Biochemist: What are the two sequences?

Structural biologist: The target is an EthD domain-containing protein from Actinomycetota, possibly just one domain of it: MFKAVVLWERAPDADWYARHTELCKQVPGVTFRAGRILGSPAGKPDREQYAEFEFADRESFDRGMSSMEMGAAVEDGQTQGIPFHVYFVEVA

The starting binder is a nanobody: DVQLVESGGGLVQPGGSLRLSCAASESFFRLWSMAWYRQGPGEQRELVAVIRSSGRTNYADSVKGRFTISRDNAKNMVYLLMSNLRPEDTAVYYCNRLNSTPWGQGTQVTVSS

A model of the two together, with the target as the first chain:
């Protein structure tokens, strides 16, 4: 199982984010999940919004990450003005 | 995080040209809209040019017609071709994914007679 994990430095506007997730869900082969980061034992978290793009295998991950829909989702996210950080994960 | 390295800055005469380069280490580089920013002495960092994953470009009014942003997805490179340089273009130039952190060291451009 493979994922692109997204951590936003601040939580985007909730209405905008709801529309943004509509684009994220269109990525071929994806199970998309998102949620607000509630906190950290170290104090105020330096990331406030979580998202993941989950794919069943390497082939579906490569196809999803290469899709026009993924490009549109990334472009939409980049226009918000809130930095986000992406991590690619192979889940054991 | 993507590691970004700016280069190509230097001292140039008014009316001259300079090409800045930005090397990225990201394997999915082509997904990102990339941007050049600049910060002049005592000024805030400002957006100069954007190149989207589609290849579409946008420019600040102050550089329109003089600067050209381009990218090479095979080499993970972004470029800024600066033509007809003016003293007000003097700044540290930074490359980044659009609206992202952290910032690199940048590359200094100085336009002086």
């Amino acid at each position: 199982m493979f994922k692109a994990v997204v951590l936003w430095e601040r939580a985007p506007d909730a209405d905008w984010y709801a529309r943004h997730t509509e684009l994220c869900k269109q990525v071929p082969g994806v199970t998309f999940r998102a949620g607000r980061i509630l906190g950290s034992p170290a104090g105020k978290p330096d990331r406030e919004q979580y998202a993941e793009f989950e794919f069943a295998d390497r082939e579906s991950f490569d196809r999803g990450m290469s899709s026009m829909e993924m490009g549109a989702a990334v472009e939409d996210g980049q226009t918000q003005g809130i930095p986000f950080h992406v991590y690619f994960v192979e889940v054991a | 995080d993507v590691q970004l390295v700016e280069s190509g800055g230097g001292l140039v005469q008014p009316g001259g040209s300079l090409r800045l380069s930005c090397a990225a280490s990201e394997s999915f580089f082509r997904l990102w809209s990339m941007a050049w920013y600049r910060q002049g002495p005592g000024e805030q960092r400002e957006l100069v040019a954007v190149i989207r994953s589609s290849g579409r470009t946008n420019y600040a009014d102050s550089v329109k017609g003089r600067f050209t942003i381009s990218r090479d997805n095979a080499k993970n490179m972004v470029y800024l071709l600066m033509s007809n340089l003016r003293p007000e273009d003097t700044a540290v130039y930074y490359c980044n994914r659009l609206n992202s952190t952290p910032w690199g060291q940048g590359t200094q451009v100085t336009v002086s007679s």

Numbering is sequential along each chain, with no antibody scheme. All structures and effects on binding here are computed, not measured.

Biochemist: Where does the nanobody sit?

Structural biologist: Across a helical stretch of the target, from F61 to T79, and the strand from F84 to F88. In CDR1, F28 lies against target F61, M65 and F88, L31 against M70, and W32 against V74, F84 and V86. CDR2 reaches target E75, while CDR3 meets Q78 and the loop residues E9, G81 and P83.

Biochemist: What does N99->Y do in CDR3?

Structural biologist: Predicted binding is far weaker. N99 hydrogen bonds to the backbone of target Q78 and rests against G81, whereas the mutant has no reliable placement. A tyrosine ring probably cannot fit where the small amide does. The starting design remains the incumbent.

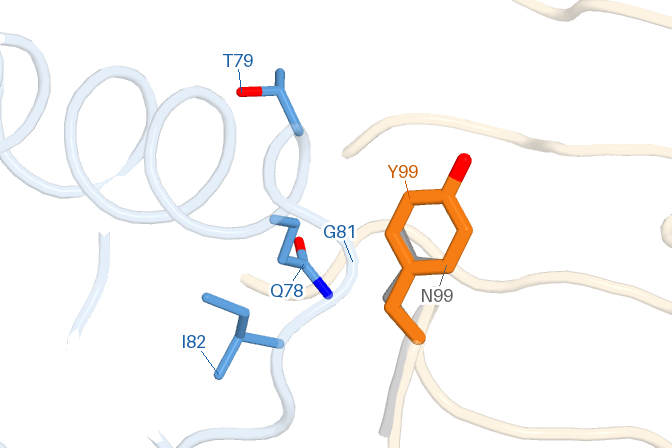
N99->Y near target Q78, T79, G81 and I82, with the old side chain gray, the new one orange and target residues blue. These views use one predicted model apiece and draw its polar contacts as dashes; the text follows the consensus of the predictions, so the two can differ.

Biochemist: And L31->F in CDR1?

Structural biologist: That mutant ranks much worse. Leucine contacts target M70, but with phenylalanine the binding mode becomes uncertain. Both are hydrophobic, so the ring's size or shape is the likelier problem.

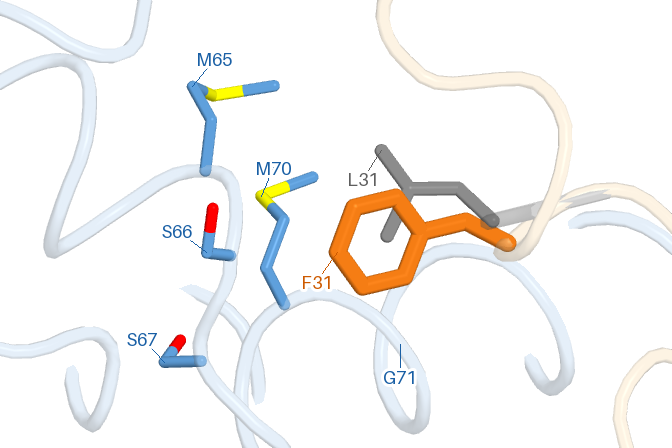
L31->F beside target M65, M70 and G71.

Biochemist: What about L98->T in CDR3?

Structural biologist: It is predicted to be strongly deleterious. L98 only grazes target Q78, yet the mutant has no well-defined position on the target. So faint a contact does not explain the loss.

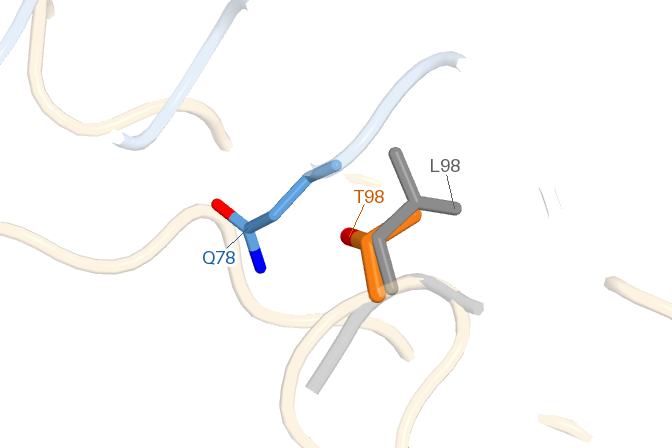
L98->T next to target Q78.

Biochemist: How does F28->R fare?

Structural biologist: It is predicted to bind far more weakly. The ring's contacts with target F61, M65 and F88 give way to an unresolved interface. That nonpolar patch presumably offers little to compensate for burying a charge.

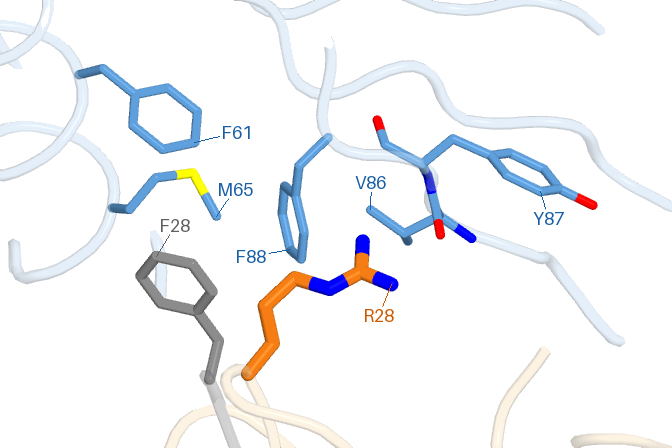
F28->R, overlaid on the earlier design's pose, with target F61, M65 and F88.

Biochemist: What happens with E26->G in CDR1?

Structural biologist: The edit is predicted to be neutral. Neither residue keeps a lasting contact with the target, so the glutamate seems dispensable. The incumbent stays unchanged.

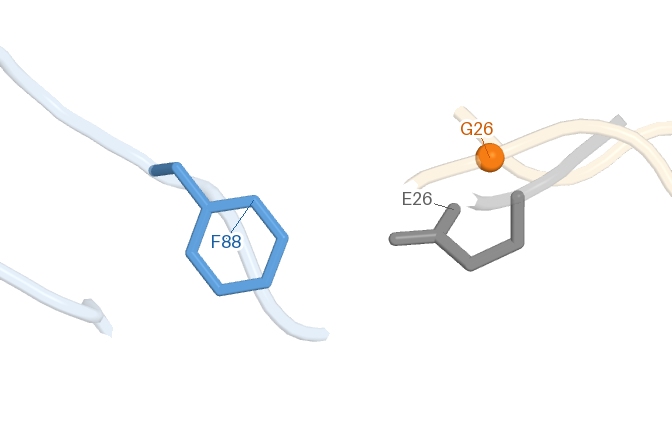
E26->G with target F88.

Biochemist: And R30->V, in the same loop?

Structural biologist: Predicted binding is much weaker. Arginine lies against target S66, while the valine mutant cannot be placed with confidence. This alone cannot distinguish losing arginine from gaining valine.

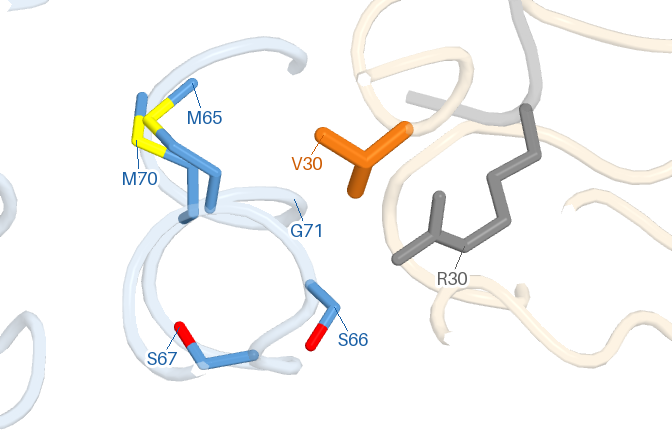
R30->V near target M65, S66 and S67.

Biochemist: What does T101->D do in CDR3?

Structural biologist: It ranks far worse. Threonine hydrogen bonds to target E9 and touches P83, and no dependable arrangement emerges with aspartate. Replacing a hydroxyl donor with a negative charge beside a glutamate plausibly turns attraction into repulsion.

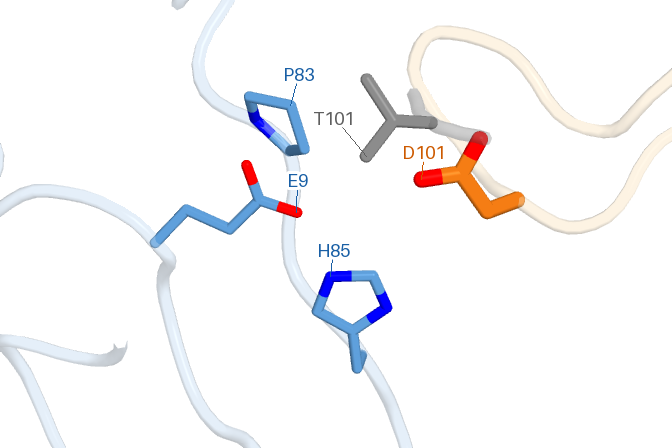
T101->D with target E9, P83 and H85.

Biochemist: How about R52->Y in CDR2?

Structural biologist: This mutant is predicted to bind more tightly and becomes the incumbent. Arginine forms a salt bridge with target E75, and tyrosine packs against that residue instead. Water competes with surface salt bridges, so a broad ring covering the glutamate's carbon chain may be worth more.

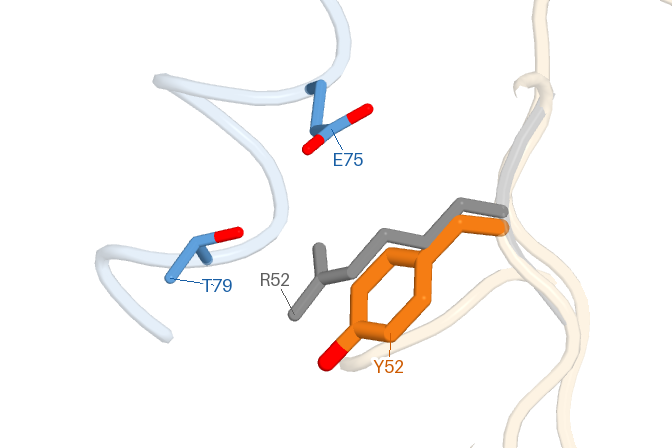
R52->Y beside target E75 and T79.

Biochemist: With Y52 in place, what does L98->I do?

Structural biologist: Predicted binding is far weaker. Leucine now rests on target Q78, but its isomer leaves the complex poorly defined. Isoleucine and threonine both branch at the beta carbon, next to the backbone, which may disturb CDR3.

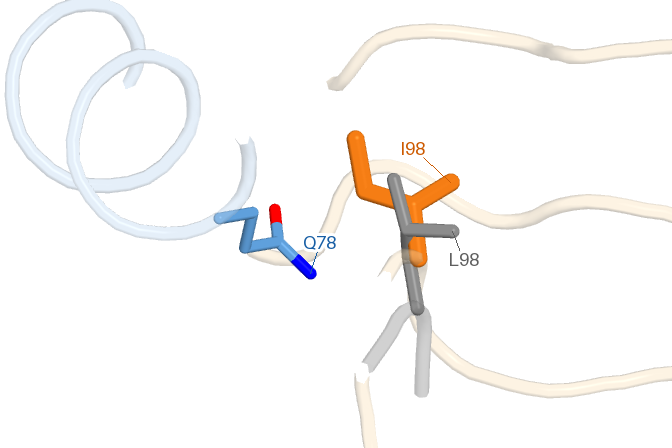
L98->I next to target Q78.

Biochemist: And S27->A in CDR1?

Structural biologist: It ranks about the same, so the incumbent keeps serine. Both residues touch target F88, suggesting that the hydroxyl adds little.

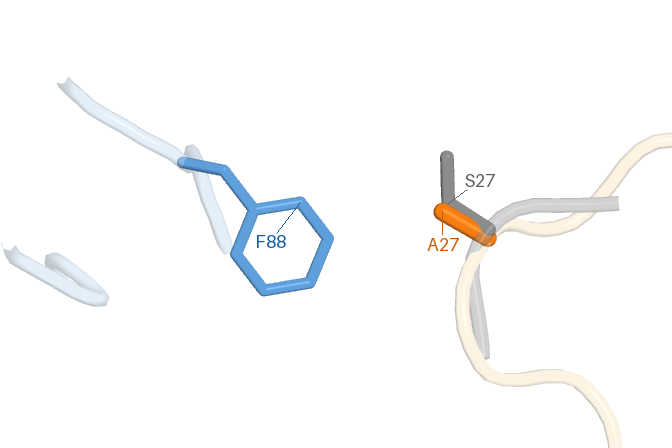
S27->A beside target F88.

Biochemist: What about R30->S?

Structural biologist: Predicted binding is essentially unchanged, and the edit is not carried forward. In the incumbent, R30 touches target S66 and hydrogen bonds to its backbone, while serine makes no persistent contact. Arginine therefore looks optional. Valine's hydrophobicity or branching may explain its penalty, although that mutant also lacks Y52.

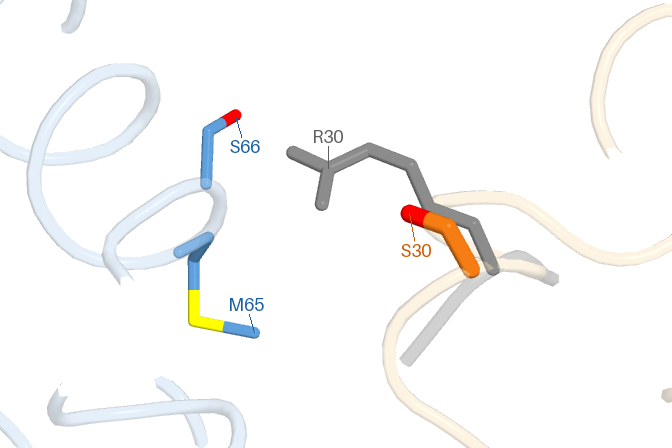
R30->S near target M65 and S66.

Biochemist: How does L31->I compare?

Structural biologist: It is predicted to be neutral, so leucine stays. L31 contacts target M65 and M70 here, and isoleucine also reaches G71 and V74. Touching more residues need not help. Given the phenylalanine result, this spot seems to suit a medium-sized aliphatic side chain.

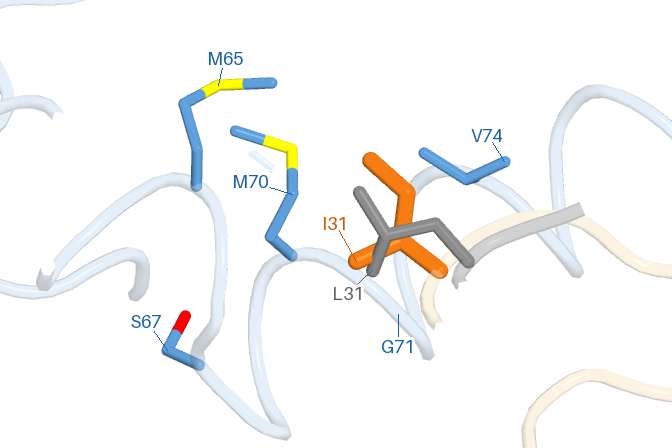
L31->I among target M65, M70, G71 and V74.

Biochemist: And L98->V?

Structural biologist: That ranks much worse. Leucine's contact with target Q78 again gives way to an uncertain binding mode. Threonine, isoleucine and valine differ in size and polarity but share beta branching, so I suspect an effect on loop shape.

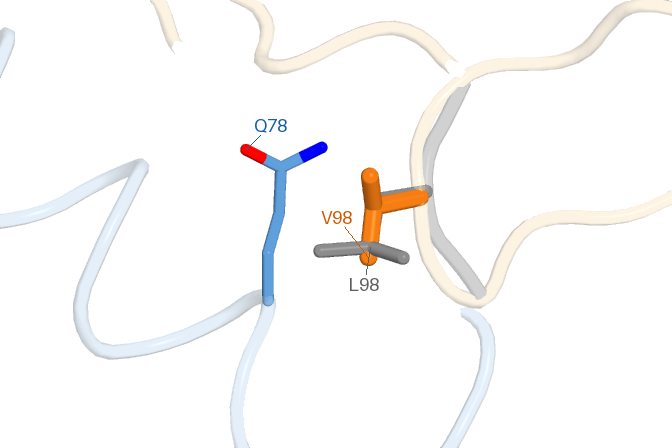
L98->V next to target Q78.

Biochemist: What does S33->I do in CDR1?

Structural biologist: It is predicted to be beneficial, and joins Y52 in the incumbent. The hydrogen bond from this position's backbone to target Q78 survives, and isoleucine adds packing against E75 and Q78. Binder L98 stops packing against Q78, but the new coverage of the helix apparently outweighs that.

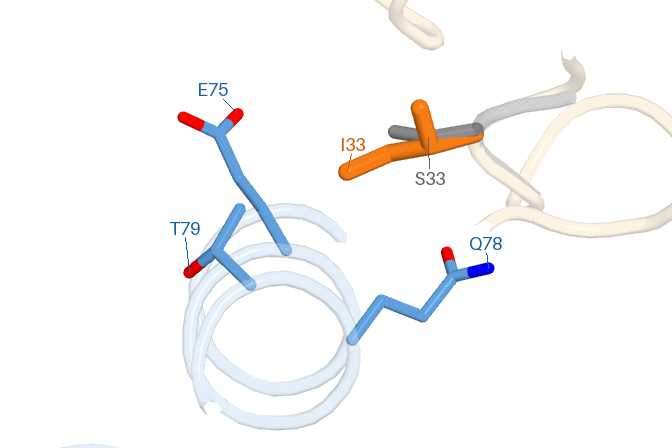
S33->I with target E75, Q78 and T79.

Biochemist: What about F28->I?

Structural biologist: The mutant is predicted to bind much more weakly. Isoleucine retains target M65 and F88 but loses F61. Binder L31 also loses M70, and the backbone of binder L98 loses a hydrogen bond to Q78. Hydrophobicity alone seems insufficient: the ring may span the patch and help seat the rest of the nanobody.

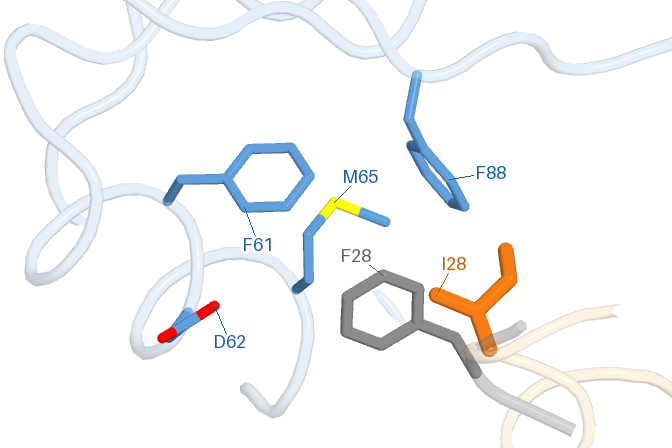
F28->I among target F61, M65 and F88.

Biochemist: And S27->M?

Structural biologist: Predicted binding is stronger, making this the incumbent. Both residues contact target F88, and a salt bridge between binder R56 and target E75 disappears. The contacts alone do not explain the gain, though methionine may cover the ring more fully than serine or alanine.

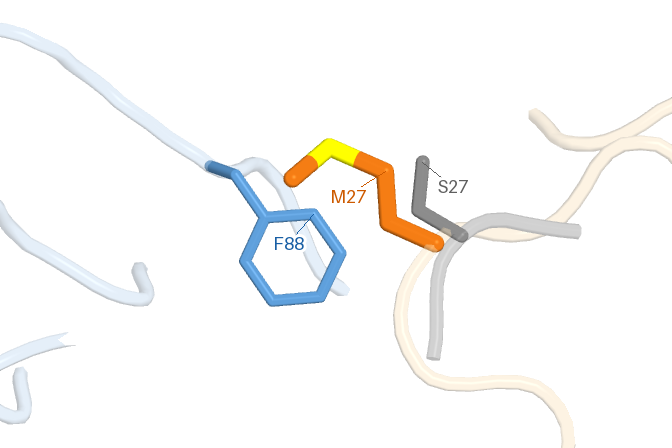
S27->M beside target F88.

Biochemist: Which design is best overall?

Structural biologist: The one with S27->M + S33->I + R52->Y, which ranks far better than the start and has a confidently predicted interface: DVQLVESGGGLVQPGGSLRLSCAASEMFFRLWIMAWYRQGPGEQRELVAVIYSSGRTNYADSVKGRFTISRDNAKNMVYLLMSNLRPEDTAVYYCNRLNSTPWGQGTQVTVSS

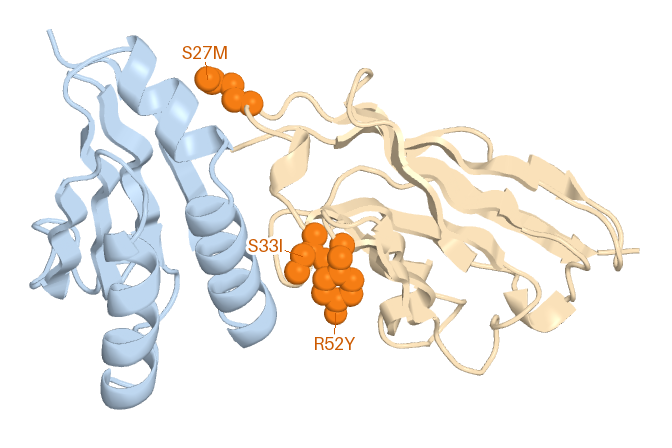
The final complex, with the target pale blue, the binder pale orange and the side chains that differ from the start as orange spheres.

Biochemist: So what does this target want from a binder?

Structural biologist: The predictions favor hydrophobic coverage through CDR1: phenylalanine at 28 on target F61, M65 and F88, methionine at 27 on F88, and leucine or isoleucine at 31 on M65 and M70. Binder W32 covers V74, F84 and V86, though no mutant tests it. Around target E75 and Q78, they favor packing from isoleucine at 33 and tyrosine at 52, even at the cost of a salt bridge.

CDR3 supplies hydrogen bonds: N99 to the backbone of target Q78, T101 to E9, and the untested R97 to the backbone of F84. Leucine is favored at 98 despite its limited contact. On the binder, the predictions argue against beta branching at 98, bulky rings at 31 or 99, arginine or isoleucine at 28, valine at 30, and a negative charge at 101 facing target E9.